Mutating a minibinder against a Parabacteroides phage integrase SAM-like domain

The target is a phage integrase SAM-like domain-containing protein from Parabacteroides, possibly just one domain of it. The site covers its N-terminal tail, the helix that follows, and a patch near the C-terminus.

Target sequence: MTQNIFVYMDFQVARKREAGKDSTADLYRVVRNRLYRFWKGASLQWTDITTAMVDDFGGSLRAEGLAVNTVNSYLSSFRALCHTALREGLPGPACDPFAGLHLKREE

Starting binder, 73 residues: SAEEKLSPAERALLRLVVYMQAEKLDQRMTEEELRRIIRELKKRLGMKLSDKIVDTLAMAAFERLEEMRRRAQ

All structures and binding effects here are model predictions, and experiments might disagree. Each trial mutates the best design so far, the incumbent, and is compared with it.

Trial 1. Binder arginine 15, in helix 1, only grazes target Val7. Mutating it to serine leaves a predicted binder about as good as the incumbent, which stays. Serine also just brushes Val7, so the long, charged side chain probably contributes little.

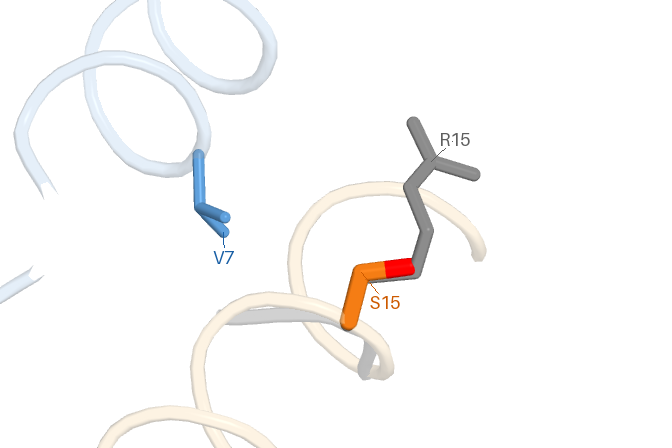
Arginine 15 to serine beside target Val7, with the old side chain gray, the new one orange and target residues blue. Throughout, dashed lines are the polar contacts of just the one model drawn; some don't hold up in repeat predictions, and the text doesn't count them.

Trial 2. Consider tyrosine 19 to aspartate, in helix 1, where the ring rests on target Val7. Predicted affinity rises, and this becomes the incumbent. Asp19 keeps Val7, touches target Asn4 and hydrogen bonds to its backbone, while binder Glu23 gains hydrogen bonds to the side chain and backbone of target Thr2. A short acceptor seems to suit the tail's exposed backbone.

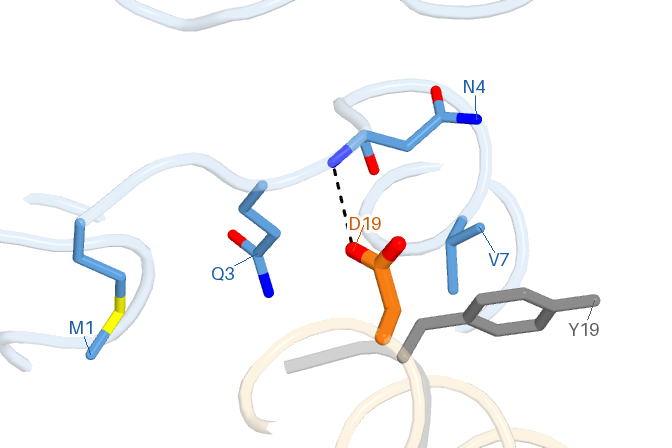
Tyrosine 19 to aspartate, with target Met1, Gln3, Asn4 and Val7.

Trial 3. Aspartate 19, which contacts target Asn4 and Val7, goes to histidine. Computationally, this binds less well than the incumbent and is dropped. His19 keeps those contacts, including the hydrogen bond, and adds target Gln3, but binder Glu23 loses its bond to the Thr2 backbone. The ring may hold the tail less favorably.

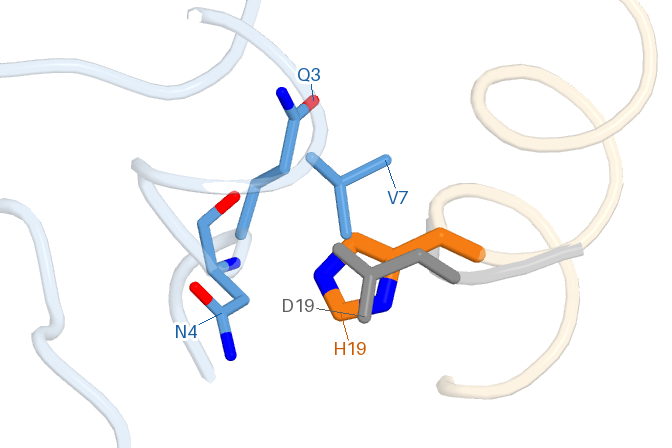
Aspartate 19 to histidine, with target Gln3, Asn4 and Val7.

Trial 4. Binder arginine 15, at the fringe of target Val7, goes to aspartate. This is predicted to be roughly neutral for binding and is not kept. The contact stays marginal, and tolerance of a charge reversal suggests a position outside the working interface.

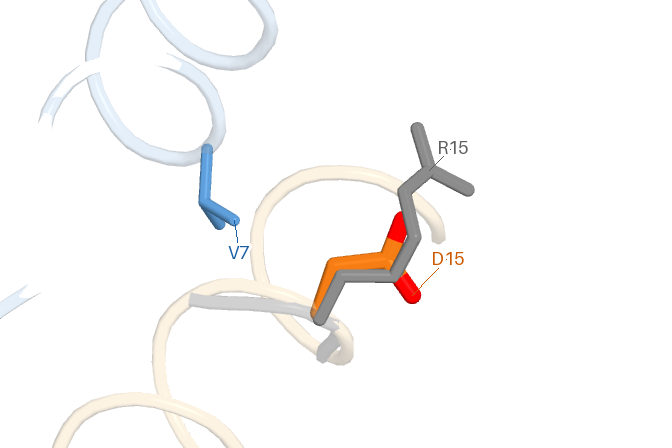
Arginine 15 to aspartate, with target Val7.

Trial 5. Alanine 9, early in helix 1 and against target Ala14 and Glu18, goes to glycine. This form is predicted to grip the target far less tightly and is discarded. Gly9 offers only a backbone hydrogen bond to Glu18. Binder Leu16 and Asp19 also lose Val7, and Glu23 loses a bond to Thr2. Removing the methyl probably both costs packing and loosens the helix.

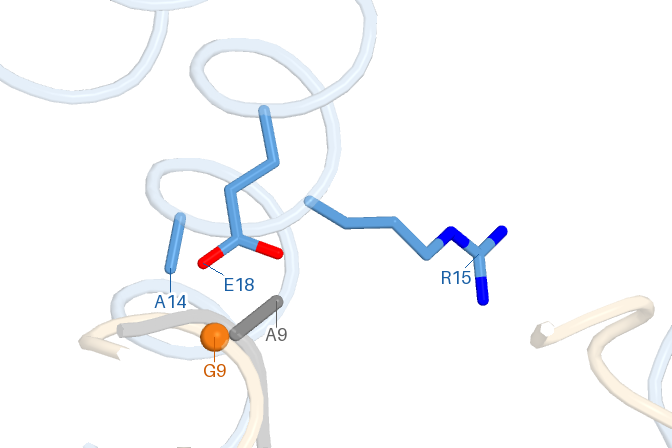
Alanine 9 to glycine, with target Ala14, Arg15 and Glu18.

Trial 6. Binder arginine 44, in helix 2, leans on target Glu88. Mutating it to lysine leaves an about equally good binder in the model, so arginine stays. Lys44 only skims Glu88 and Gly89. Either the retained positive charge is enough or this contact matters little.

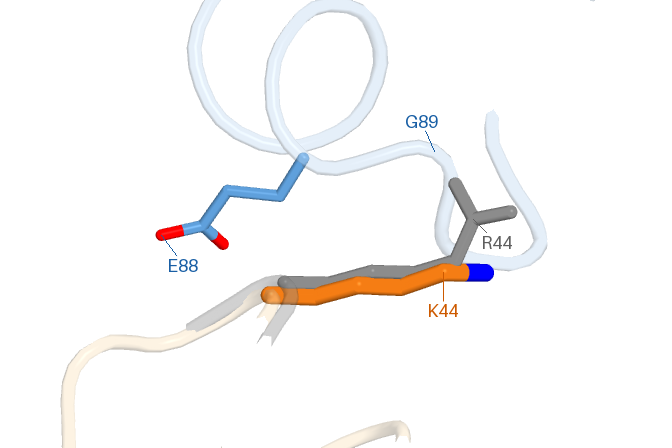
Arginine 44 to lysine, with target Glu88 and Gly89.

Trial 7. Consider methionine 20 to aspartate, at a helix 1 position touching target Met1. Predicted affinity falls, and the incumbent stands. Asp20 contacts and hydrogen bonds to target Gln3, but binder Glu23 loses a bond to Thr2. The new bond apparently does not repay that loss and the missing nonpolar contact.

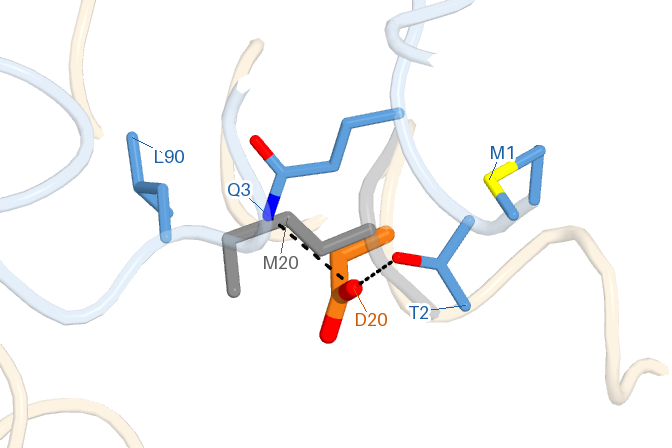
Methionine 20 to aspartate, with target Met1, Thr2, Gln3 and Leu90.

Trial 8. Binder alanine 12, on target Phe11, goes to glutamate, and arginine 44, on target Glu88, goes to histidine. Computationally, the pair binds far worse and is rejected. The model cannot place this binder reliably, so there are no contacts to read. A carboxylate crowded against Phe11 is a plausible cause, but neither mutation is tested alone.

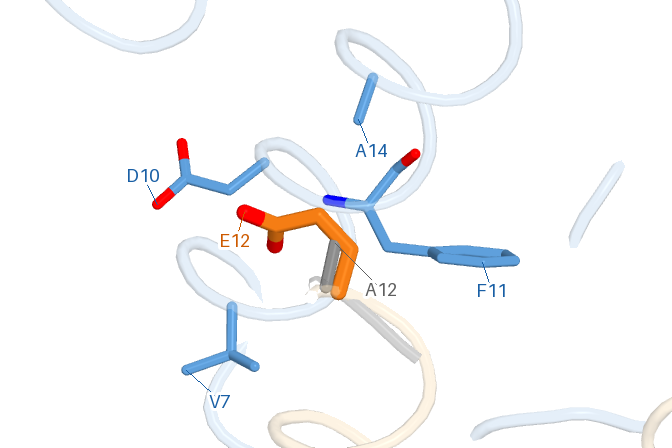
Alanine 12 to glutamate, overlaid on the incumbent's pose, with target Val7, Asp10, Phe11 and Ala14.

Trial 9. Leucine 13, in helix 1 against target Phe11, goes to histidine. This is predicted to be strongly detrimental and is not kept. His13 still meets Phe11, but binder Ala12 loses that ring, Ala9 loses target Ala14, and Ser7 loses its hydrogen bond to target Glu18. The polar ring likely unseats this end of the helix.

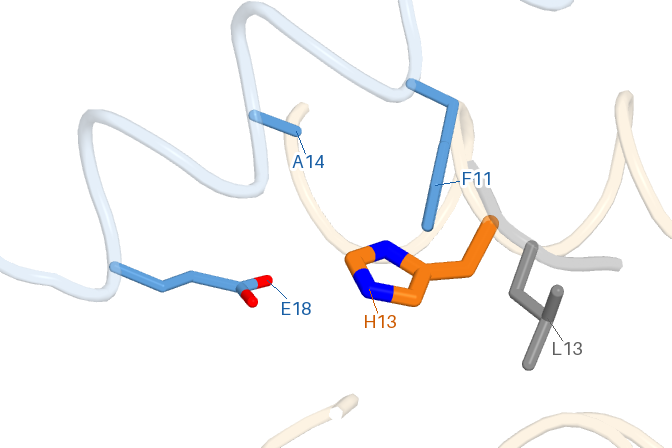
Leucine 13 to histidine, with target Phe11, Ala14 and Glu18.

Trial 10. Leucine 16, in helix 1 among target Gln3, Val7, Tyr8 and Phe11, goes to isoleucine. This form grips far less tightly in the prediction and is dropped. No dependable bound arrangement emerges. Both residues are equally large and similarly greasy, so isoleucine's branch next to the backbone may be the problem.

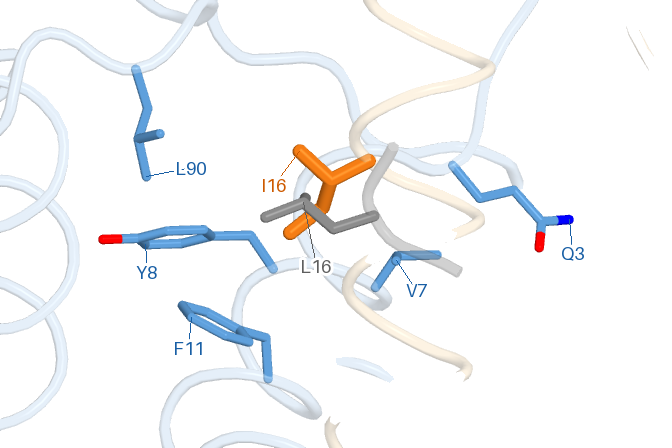
Leucine 16 to isoleucine, with target Gln3, Val7, Tyr8, Phe11 and Leu90.

Trial 11. Binder leucine 13 goes to methionine and leucine 16 to isoleucine; both leucines touch target Phe11, and Leu16 also meets Gln3, Val7 and Tyr8. The pair leaves a much weaker predicted binder, again without a trustworthy placement, and is discarded. Ile16 alone does the same, so we learn only that Met13 does not rescue it.

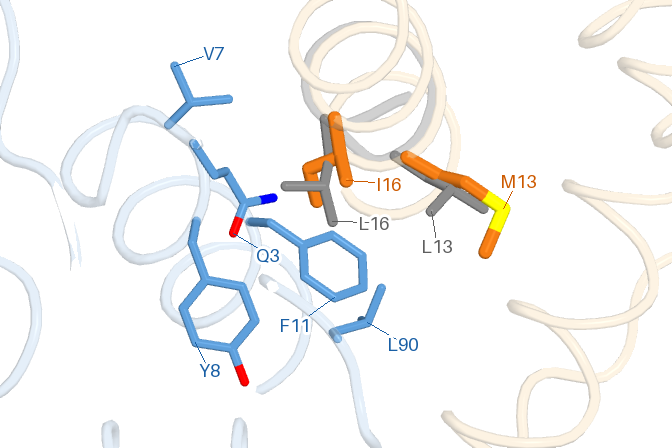
Leucine 16 to isoleucine and leucine 13 to methionine, overlaid on the incumbent's pose, with target Val7, Tyr8 and Phe11.

Trial 12. Consider leucine 45 to phenylalanine, in helix 2 against target Phe11 and Glu88. Predicted affinity rises, making this the incumbent. Phe45 keeps both contacts, and its backbone hydrogen bonds to target Arg15, as Leu45's does in the starting design. The larger ring probably fills the space beside Phe11 better.

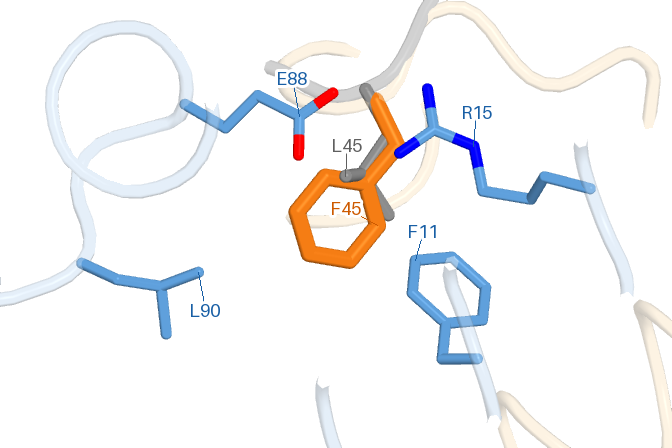
Leucine 45 to phenylalanine, with target Phe11, Arg15, Glu88 and Leu90.

Trial 13. Binder alanine 9, now against target Ala14 and Arg15, goes to valine, and glycine 46, a loop residue with no lasting target contact, goes to lysine. Computationally, the pair binds better, and both mutations carry forward. Val9 adds contact with target Glu18, although binder Ser7 loses its hydrogen bond there. Lys46 makes no consistent contact either. Extra packing by valine is plausible, but the credit cannot be divided.

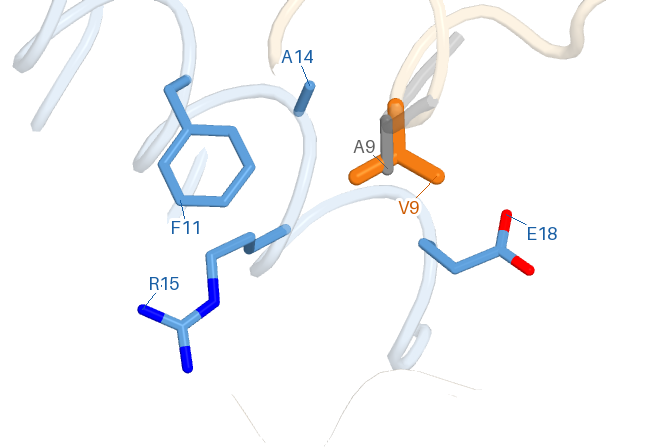
Alanine 9 to valine, with target Phe11, Ala14, Arg15 and Glu18.

Trial 14. Aspartate 19, touching target Gln3, Asn4 and Val7 and bonded to the Asn4 backbone, goes to arginine. This is predicted to be detrimental, so aspartate stays. Arg19 still reaches Asn4 and Val7 but loses Gln3 and the hydrogen bond. A long donor seems a poor substitute for a short acceptor.

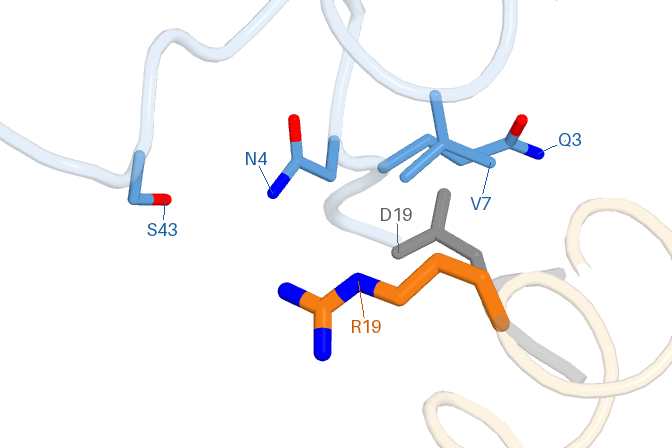
Aspartate 19 to arginine, with target Gln3, Asn4, Val7 and Ser43.

Trial 15. Aspartate 19, with those same contacts, returns to tyrosine, and methionine 20, now just brushing target Gln3 and Leu90, goes to glutamine. This form is predicted to grip less tightly and is dropped. Tyr19 touches only Val7, and Gln20 holds no stable contact. Undoing trial 2 could explain the result, though glutamine may contribute.

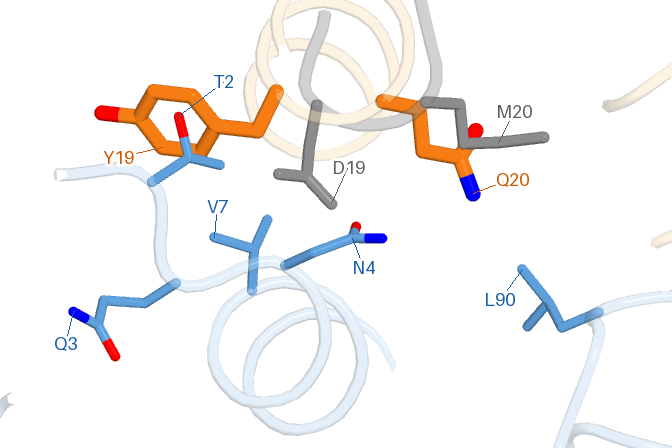
Aspartate 19 to tyrosine and methionine 20 to glutamine, with target Gln3, Asn4, Val7 and Leu90.

Trial 16. Binder leucine 16 sits against target Val7, Tyr8 and Phe11. Mutating it to phenylalanine leaves a predicted binder about as good as the incumbent, which stays. Phe16 keeps Tyr8 but trades Val7 and Phe11 for Gln3 and Leu90, and binder Asp19 gains a hydrogen bond to Gln3. The gains seem to balance the losses, suggesting room for bulk here.

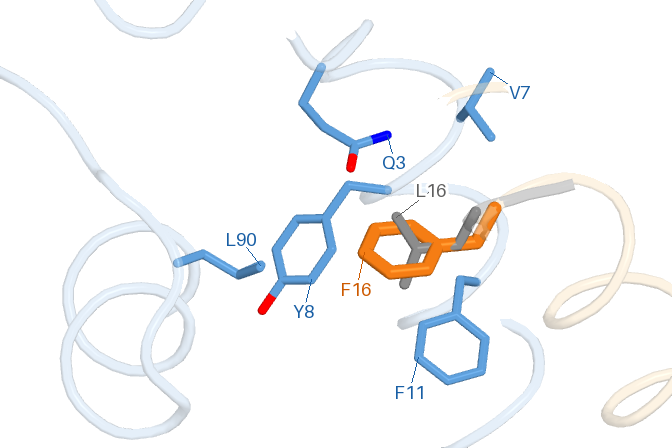
Leucine 16 to phenylalanine, with target Gln3, Val7, Tyr8, Phe11 and Leu90.

The best design comes from trial 13 and carries Val9, Asp19, Phe45 and Lys46. It is predicted to bind far better than the start, with a confidently modelled interface.

Final sequence: SAEEKLSPVERALLRLVVDMQAEKLDQRMTEEELRRIIRELKKRFKMKLSDKIVDTLAMAAFERLEEMRRRAQ

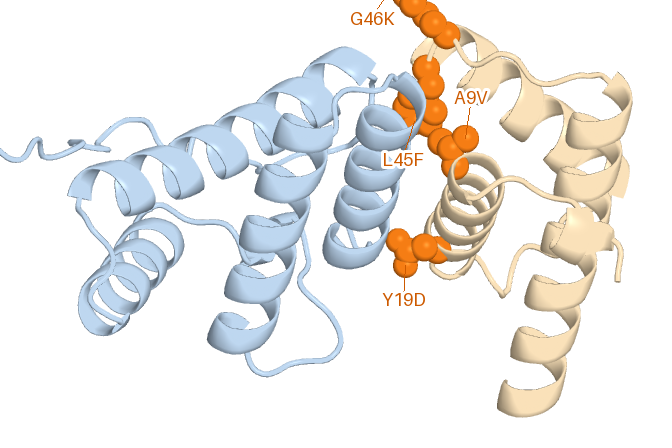
The final complex, with the target pale blue, the binder pale orange and the side chains that differ from the start as orange spheres.

The predictions favor a nonpolar cluster around target Phe11, built from binder Ala12, Leu13, Leu16, Phe45 and Met47. Position 16 takes leucine or phenylalanine, and position 45 prefers phenylalanine to leucine. Position 9 wants a small nonpolar side chain against target Ala14, Arg15 and Glu18. The target's tail favors acceptors, with binder Asp19 at the Asn4 backbone and Glu23 at Thr2. Binder position 15 is permissive, and 44 accepts arginine or lysine beside target Glu88.

The same predictions argue against glycine at binder position 9, histidine at 13, isoleucine at 16, tyrosine, histidine or arginine at 19, and aspartate at 20. Glutamate at 12 together with histidine at 44 is also best avoided.